# A helical minibinder against a DUF1850 domain-containing protein

The target was a DUF1850 domain-containing protein from Pseudomonadota: MSGLCAVAAAGLSLLTSSDDFTLAWTHSVEKVEWREDWRVESGRLHLHQASVMGSGAGMEPPPEAVLRNGRWVWHPGIAQDEIVLARSDFTADWRLCVDGVCGELHKEKGQTRLRACP

The starting design was a 71-residue minibinder: SNREIVKDLLKEMKEASANKPTKKQIKRFLKLIKKYQFHATASQLNQMDVLIEELKQKVKERIAKGGKDDQ

Structure prediction before any mutation:
């Protein structure tokens, strides 16, 4: 198990040693929280569950999505080597959640790249 | 596929940002984001949000300089 790292100028910086993490972010267009539950596995990042706060009108979730506890929940089932997170003065900050404890991921403009730790 | 449509939308939005974006283009992009958001990752949606604000800022700056919204 390798955990999650951020790519920095001096190399990789450890964000968590846990292989399970959640990224939460408020989508500025609809002003609702999106969550993605990720797992580090075999050197890659696997998105196994996504959810968004249900607002009712105007949302067209996938047919397989289930409304559970006020959130639409579905399972993308994708894997990738890197997650790119963007920050600007006009967009909400990302939160990283591990074991139910969440914190803001960054506060400066630009991109943060996340990878499985070596 | 719907995932490819999301990739194409992102590419289109980046191209608009590199040119003279219009209010009509921004409205179209917002409609497409809402339609396809469940086929995008949060990273892709995040990038689209940043691009939308960049496009809005460019239109605002052009109008402030006495230019026209081309559509």
């Amino acid at each position: 198990m390798s955990g999650l790292c951020a790519v920095a100028a001096a190399g990789l910086s450890l964000l968590t040693s846990s292989d399970d993490f959640t990224l939460a972010w408020t989508h500025s267009v609809e002003k609702v929280e999106w969550r993605e539950d990720w797992r580090v596995e075999s050197g890659r990042l696997h998105l196994h569950q996504a959810s968004v706060m249900g607002s009712g009108a105007g949302m067209e979730p996938p047919p397989e999505a289930v409304l559970r506890n006020g959130r639409w929940v579905w399972h993308p089932g994708i894997a990738q080597d890197e997650i790119v997170l963007a920050r600007s003065d006009f967009t909400a900050d990302w939160r990283l959640c591990v074991d139910g404890v969440c914190g803001e991921l960054h506060k400066e403009k630009g991109q943060t790249r996340l990878r499985a730790c070596p | 596929s719907n995932r490819e449509i999301v990739k194409d939308l992102l590419k289109e939005m980046k191209e608009a940002s590199a040119n003279k974006p219009t209010k009509k283009q921004i409205k179209r992009f917002l409609k497409l984001i809402k339609k396809y958001q469940f086929h995008a990752t949060a990273s892709q949606l995040n990038q689209m949000d940043v691009l939308i604000e960049e496009l809005k800022q460019k239109v605002k700056e052009r109008i402030a300089k006495g230019g026209k919204d081309d559509q």

The site on the target combined strands bearing W25, H27, W34, E36, W74, V84 and A86 with loops that included S28 to E30, M59 to P62 and R87 to W94. The binder approached it mainly through helices 2 and 3. All structures and outcomes described here came from computation, with no experimental measurement. Each candidate was made by editing the best design so far, and every edited position belongs to the binder.

## Candidate 1

With K to E at position 34 and D to S at position 49, the candidate was predicted to behave as a poorer binder than the starting design. Binder K34, in helix 2, had only grazed target E30, whereas D49, in helix 3, had packed against target W25 and hydrogen-bonded to H27 and S28. The candidate could not be placed reliably. Charge repulsion at E30 or the shorter reach of serine could have been responsible, and neither edit was kept.

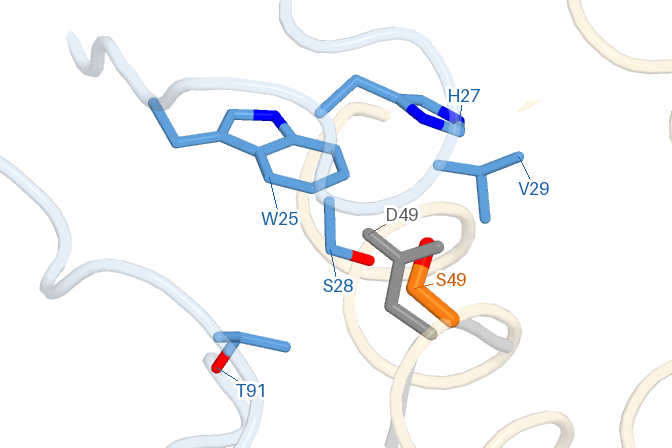
D to S at position 49 near target W25, H27 and S28, with the old side chain gray, the new one orange and target residues blue. The close-ups each come from a single predicted structure, whose polar contacts are dashed; the text follows the consensus of the predictions, so the two can differ.

## Candidate 2

For K to L at position 34 with Q to F at position 37, the prediction was, in a word, worse. Binder Q37, in helix 2, had hydrogen-bonded to target E30 and rested on target W34. Phenylalanine cannot make that bond, but with paired edits and no dependable model of the complex, the cause remained open. Both were set aside.

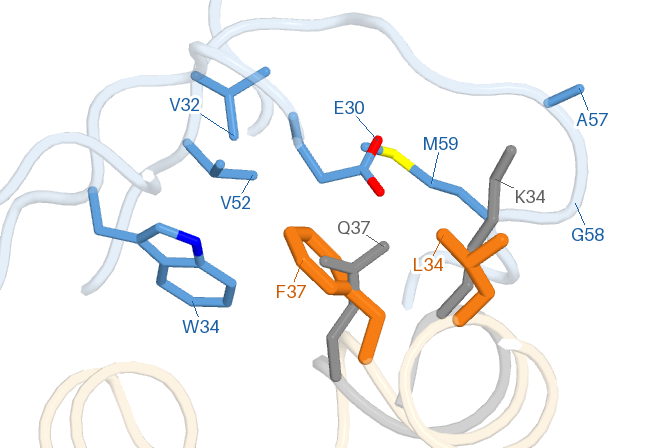
Q to F at position 37 and K to L at position 34, near target E30, W34 and M59.

## Candidate 3

When K to R at position 34 and N to Y at position 46 were applied, binding was expected to weaken. Binder N46, in helix 3, had nestled among target W25, A86 and W94, hydrogen-bonding to W94 and the backbone of A86. No reliable arrangement emerged for the candidate. Tyrosine was plausibly too large for a niche that suited a small amide, although it was not tested alone. The starting design stood.

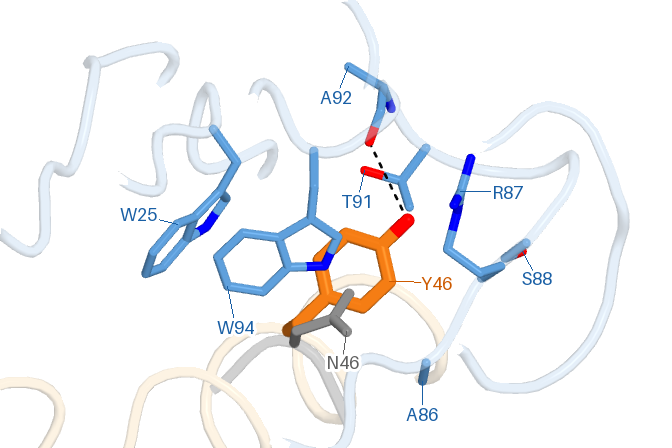
N to Y at position 46, near target W25, A86 and W94.

## Candidate 4

The candidate carrying K to T at position 23 and I to T at position 33 was predicted to behave as an improved binder. Both positions lay in helix 2, where K23 had made no lasting contact and I33 had merely brushed target H27. Neither threonine engaged the target steadily, and binder Q37 lost its hydrogen bond to target E30, so the contacts did not explain the gain. Both edits were carried forward.

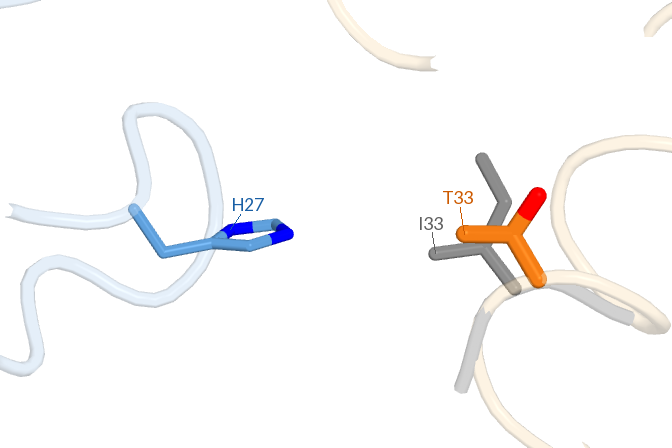
I to T at position 33, near target H27.

## Candidate 5

The computed verdict on A to Y at position 42 was brief: far worse. Binder A42, in helix 3, had sat against target E36 and W94, with its own backbone hydrogen-bonded to E36. So close an approach probably left no room for an aromatic ring. The candidate found no convincing position on the target, and alanine was retained.

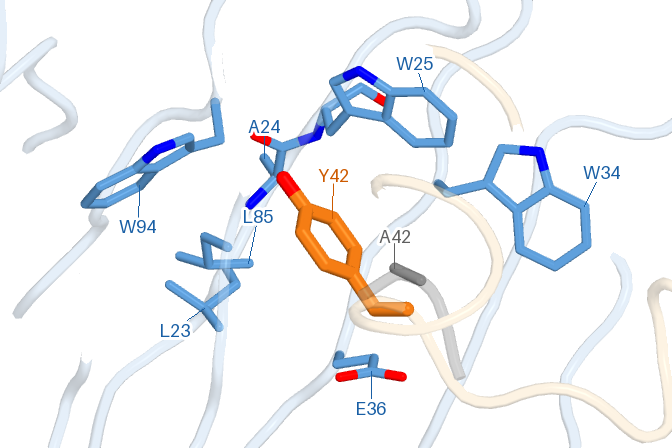
A to Y at position 42, near target W25, E36 and W94.

## Candidate 6

With Q to F at position 47, the hold on the target was predicted to weaken. This helix 3 glutamine had lightly touched target V84, and the phenylalanine only skimmed target A86 and Q111. Meanwhile, binder S43 lost its hydrogen bond to the backbone of target V84. The ring apparently disturbed a neighbouring interaction while burying little surface of its own, and the edit was dropped.

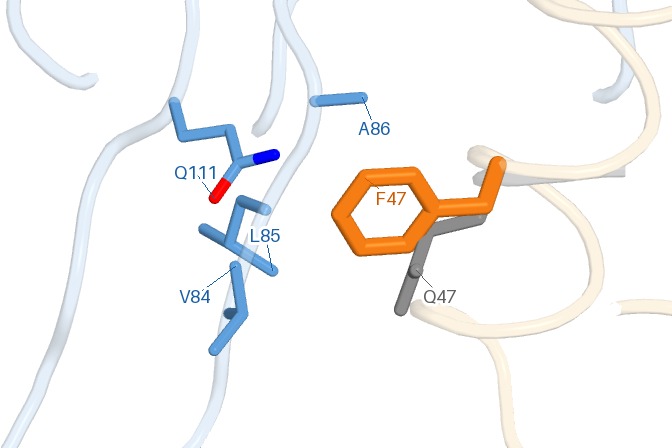
Q to F at position 47, near target V84, A86 and Q111.

## Candidate 7

Combining D to Y at position 49 with E to V at position 53 gave a candidate modelled as a compromised binder. Binder D49 had lain against target W25 and H27 and hydrogen-bonded to S28. Tyrosine packed against and bonded to H27 but gave up the other partners, while valine preserved the contact of position 53 with target F90. This suggested, without isolating it, a cost at position 49. Neither edit was kept.

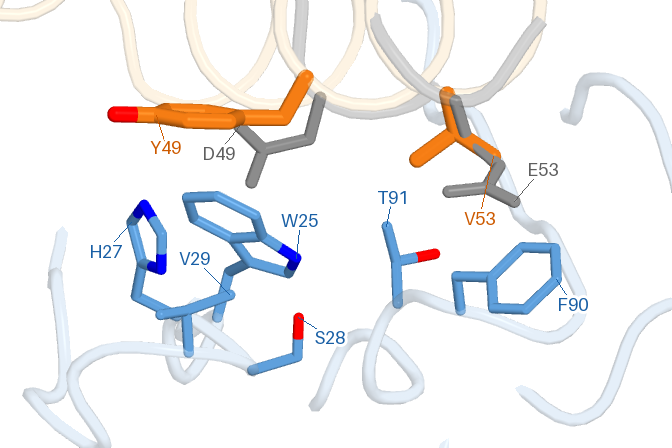
D to Y at position 49 and E to V at position 53, near target W25, H27, S28 and F90.

## Candidate 8

In a word, the predicted result of F to L at position 38 was worse. Binder F38, in helix 2, had occupied a pocket formed by target W34, V52, M59, E60, P61, P62 and W74. Leucine retained part of this packing but no longer reached V52, M59 or W74. Hydrophobicity alone seemed insufficient where a broad ring could meet tryptophans and prolines, and phenylalanine stayed.

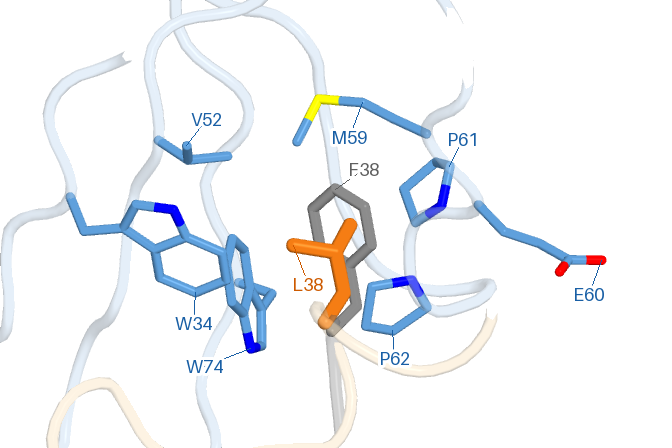
F to L at position 38, among target W34, V52, M59, P61 and W74.

## Candidate 9

When M to V at position 13 was applied, binding was expected to strengthen. Neither residue at this helix 1 position made sustained contact with the target. Elsewhere, binder Q47 gained packing against target V84, and binder V50 against target A86 and S88. The effect was presumably indirect, perhaps a shift in how the helices sat together. The edit joined the best design so far.

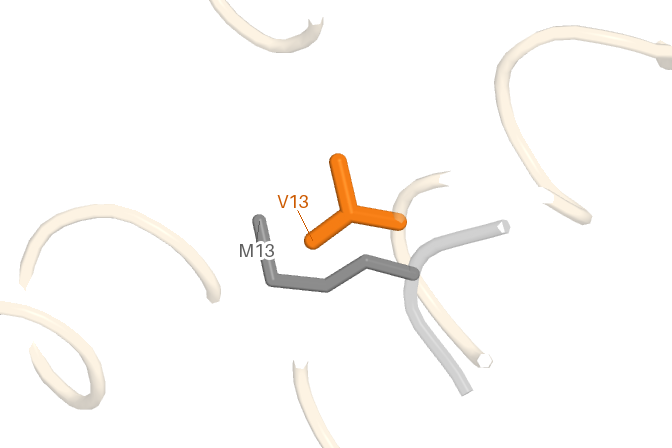
M to V at position 13, with no target residue close enough to be drawn.

## Candidate 10

The prediction for K to R at position 34 with T to W at position 41 was, in short, much worse. Arginine formed a salt bridge with target E30, and tryptophan, in a binder loop, turned a glancing contact with target I78 into packing. However, binder R3 and S43 lost their hydrogen bonds to the target backbone at P76 and V84, and binder Q47 lost its packing on V84. The bulky indole may have displaced these neighbours, though the edits were not separated. Both were discarded.

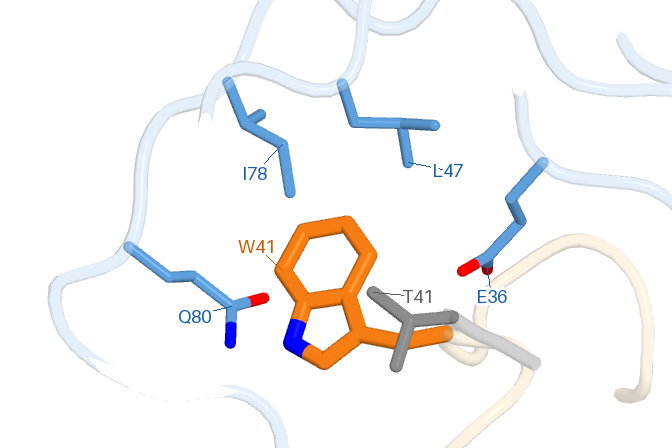
T to W at position 41, near target E36, L47, I78 and Q80.

## Candidate 11

With Q to V at position 47, binding was predicted to weaken sharply. Binder Q47 by now rested on target V84, whereas valine made only marginal contact with V84, A86 and Q111. Binder V50 also exchanged target S88 for R87. The shorter reach and lower helix propensity of valine may both have mattered. Glutamine, which had also fared better than phenylalanine, was retained.

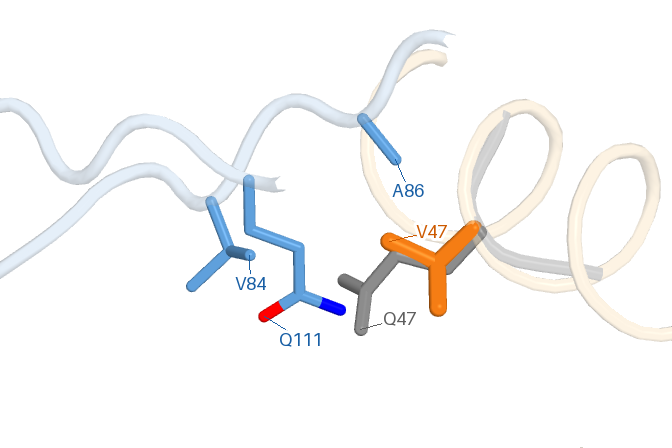
Q to V at position 47, near target V84, A86 and Q111.

## Candidate 12

For F to Q at position 38, the computed outcome could be summed up as far worse. Phenylalanine had filled the pocket lined by target W34, M59 and W74, and with glutamine the binder could not be positioned with any certainty. A flexible polar amide was probably a poor substitute against this largely nonpolar surface. The edit was rejected.

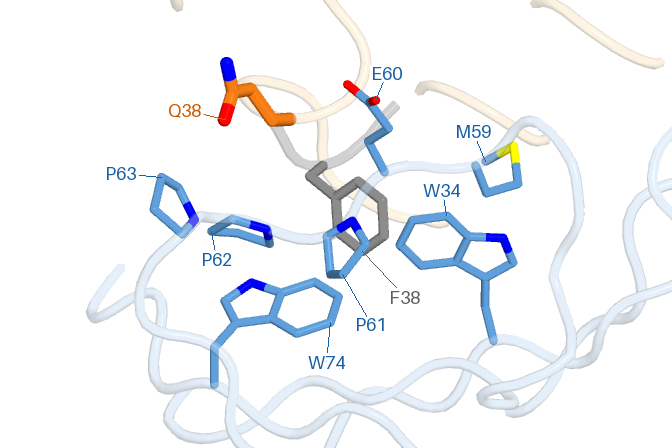
F to Q at position 38, near target W34, M59, P62 and W74.

## Candidate 13

The candidate with L to F at position 45 was predicted to behave as a severely compromised binder. Binder L45, in helix 3, had packed against target W25 and W34. Phenylalanine kept both and added H27, but farther along the helix binder V50 lost target S88 and binder E53 lost target F90. The larger side chain may have levered the helix away from that loop. Leucine stayed.

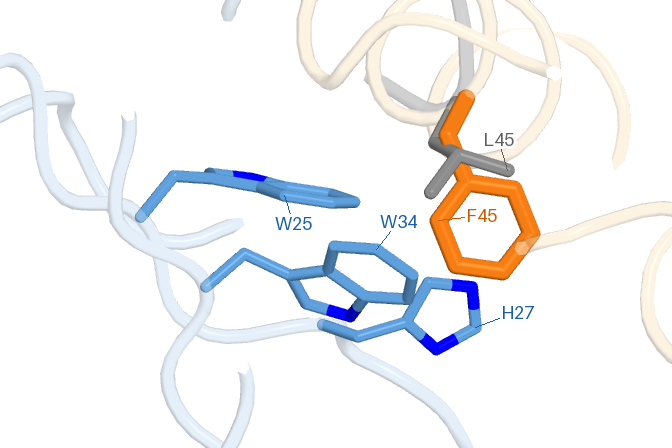
L to F at position 45, near target W25, H27 and W34.

## Candidate 14

One word described the prediction for R to V at position 3 with K to R at position 34: worse. From helix 1, binder R3 had hydrogen-bonded to the backbone of target P76 and leaned on I78, and valine held neither contact. Position 34 remained at the fringe of target E30. Loss of the long arginine at position 3 was therefore the likelier cause, and neither edit was kept.

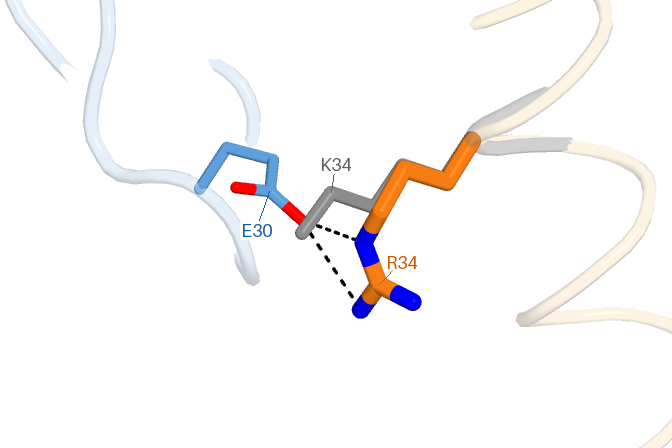
K to R at position 34, near target E30.

## Candidate 15

When F to A at position 38 was applied, binding was expected to weaken greatly. A methyl group could hardly replace a ring that had spanned target W34, P61 and W74, and no trustworthy complex was obtained. Together with the leucine and glutamine results, this suggested that the pocket needed both bulk and nonpolar surface. The binder kept F38.

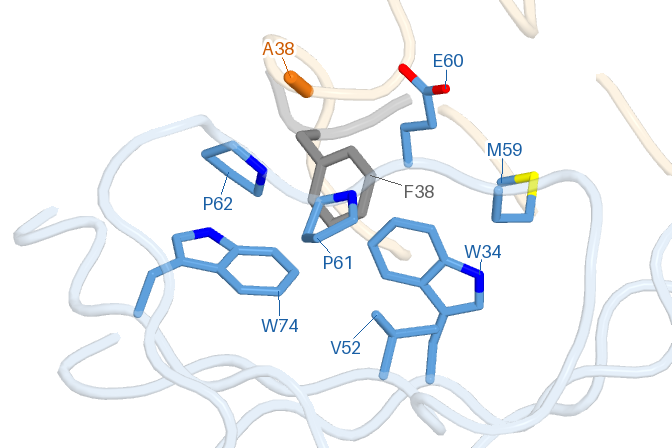
F to A at position 38, near target W34, V52, M59, P61 and W74.

## Candidate 16

With E to Q at position 53, the candidate was modelled as an improved binder. This helix 3 residue kept its packing against target F90 and gained a hydrogen bond to target S28. Binder D49 also picked up target H27, while binder V50 moved from target S88 to R87. A neutral amide of similar size, able to donate hydrogen bonds as well as accept them, may have suited this partly aromatic patch better. The edit was carried forward.

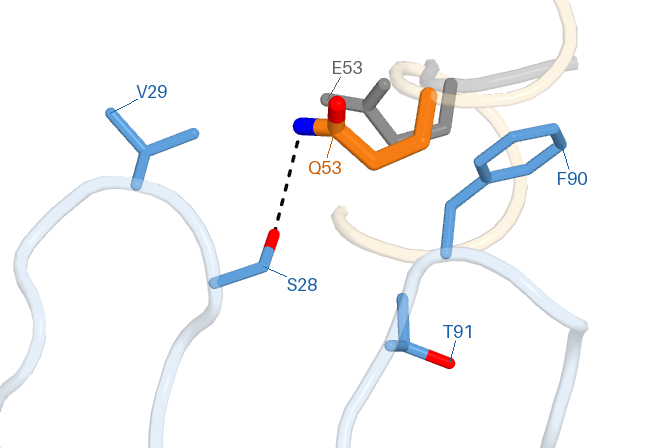
E to Q at position 53, near target S28, F90 and T91.

## Candidate 17

For K to E at position 20 with K to L at position 34, the prediction was, in a word, better. Position 20, in a loop, had no persistent target contact before or after. Binder K34 had by then formed a salt bridge with target E30, which leucine replaced with packing. Nearby, binder L30 and F38 gained packing on target V29 and W34 respectively, and binder Q37 regained its hydrogen bond to E30.

Leucine may have seated helix 2 more snugly, although the charge change at position 20 could also have contributed. The same leucine had appeared in candidate 2, which cast suspicion on the phenylalanine that accompanied it there. Both new edits were kept.

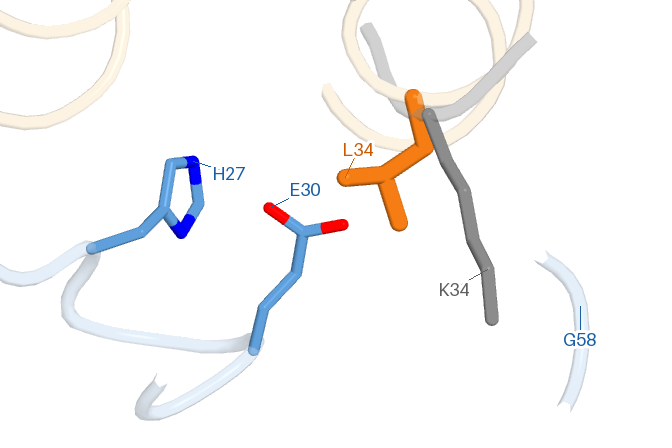
K to L at position 34, near target H27, E30 and G58.

## What the target wants from a binder

Candidate 17 was the best design overall and was predicted to be far better than the start. It carried T23, T33, V13, Q53, E20 and L34 in the sequence: SNREIVKDLLKEVKEASANEPTTKQIKRFLKLTLKYQFHATASQLNQMDVLIQELKQKVKERIAKGGKDDQ

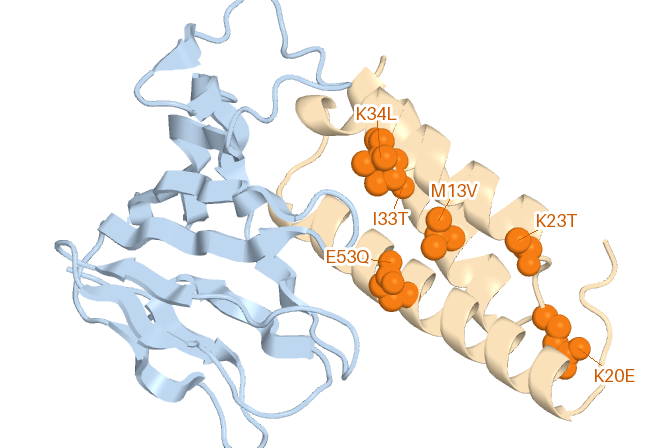
The final complex, with the target pale blue, the binder pale orange and side chains that differ from the start as orange spheres.

The final interface was modelled with confidence. At its core, the predictions favored phenylalanine at binder position 38 for the pocket around target W34 and W74, leucine at 45 against target W25 and W34, and a small residue at 42, where the binder backbone met target E36.

Around this core they favored retaining polar side chains, although much of that evidence came from paired edits. Binder R3, S43, N46 and D49 hydrogen-bonded to the target backbone at P76, V84, A86 and S28 respectively, and binder Q37 bonded to target E30. Glutamine was preferred at both 47 and 53. In the final model, binder Q53 packed against target S28 and T91 without its earlier hydrogen bond, and binder Q57 covered target F90, so that bond was probably not essential. Leucine at binder position 34 was compatible with the best result, and valine at 13 helped from outside the interface.

The predictions disfavored a smaller or polar residue at binder position 38 and aromatic bulk at 42, 45 and 47. Candidates with new aromatics at 37, 41, 46 or 49 also fared worse, each alongside another edit. Overall, they favored keeping the pocket filled and the backbone hydrogen bonds intact over adding large side chains whose new contacts came at the expense of existing ones.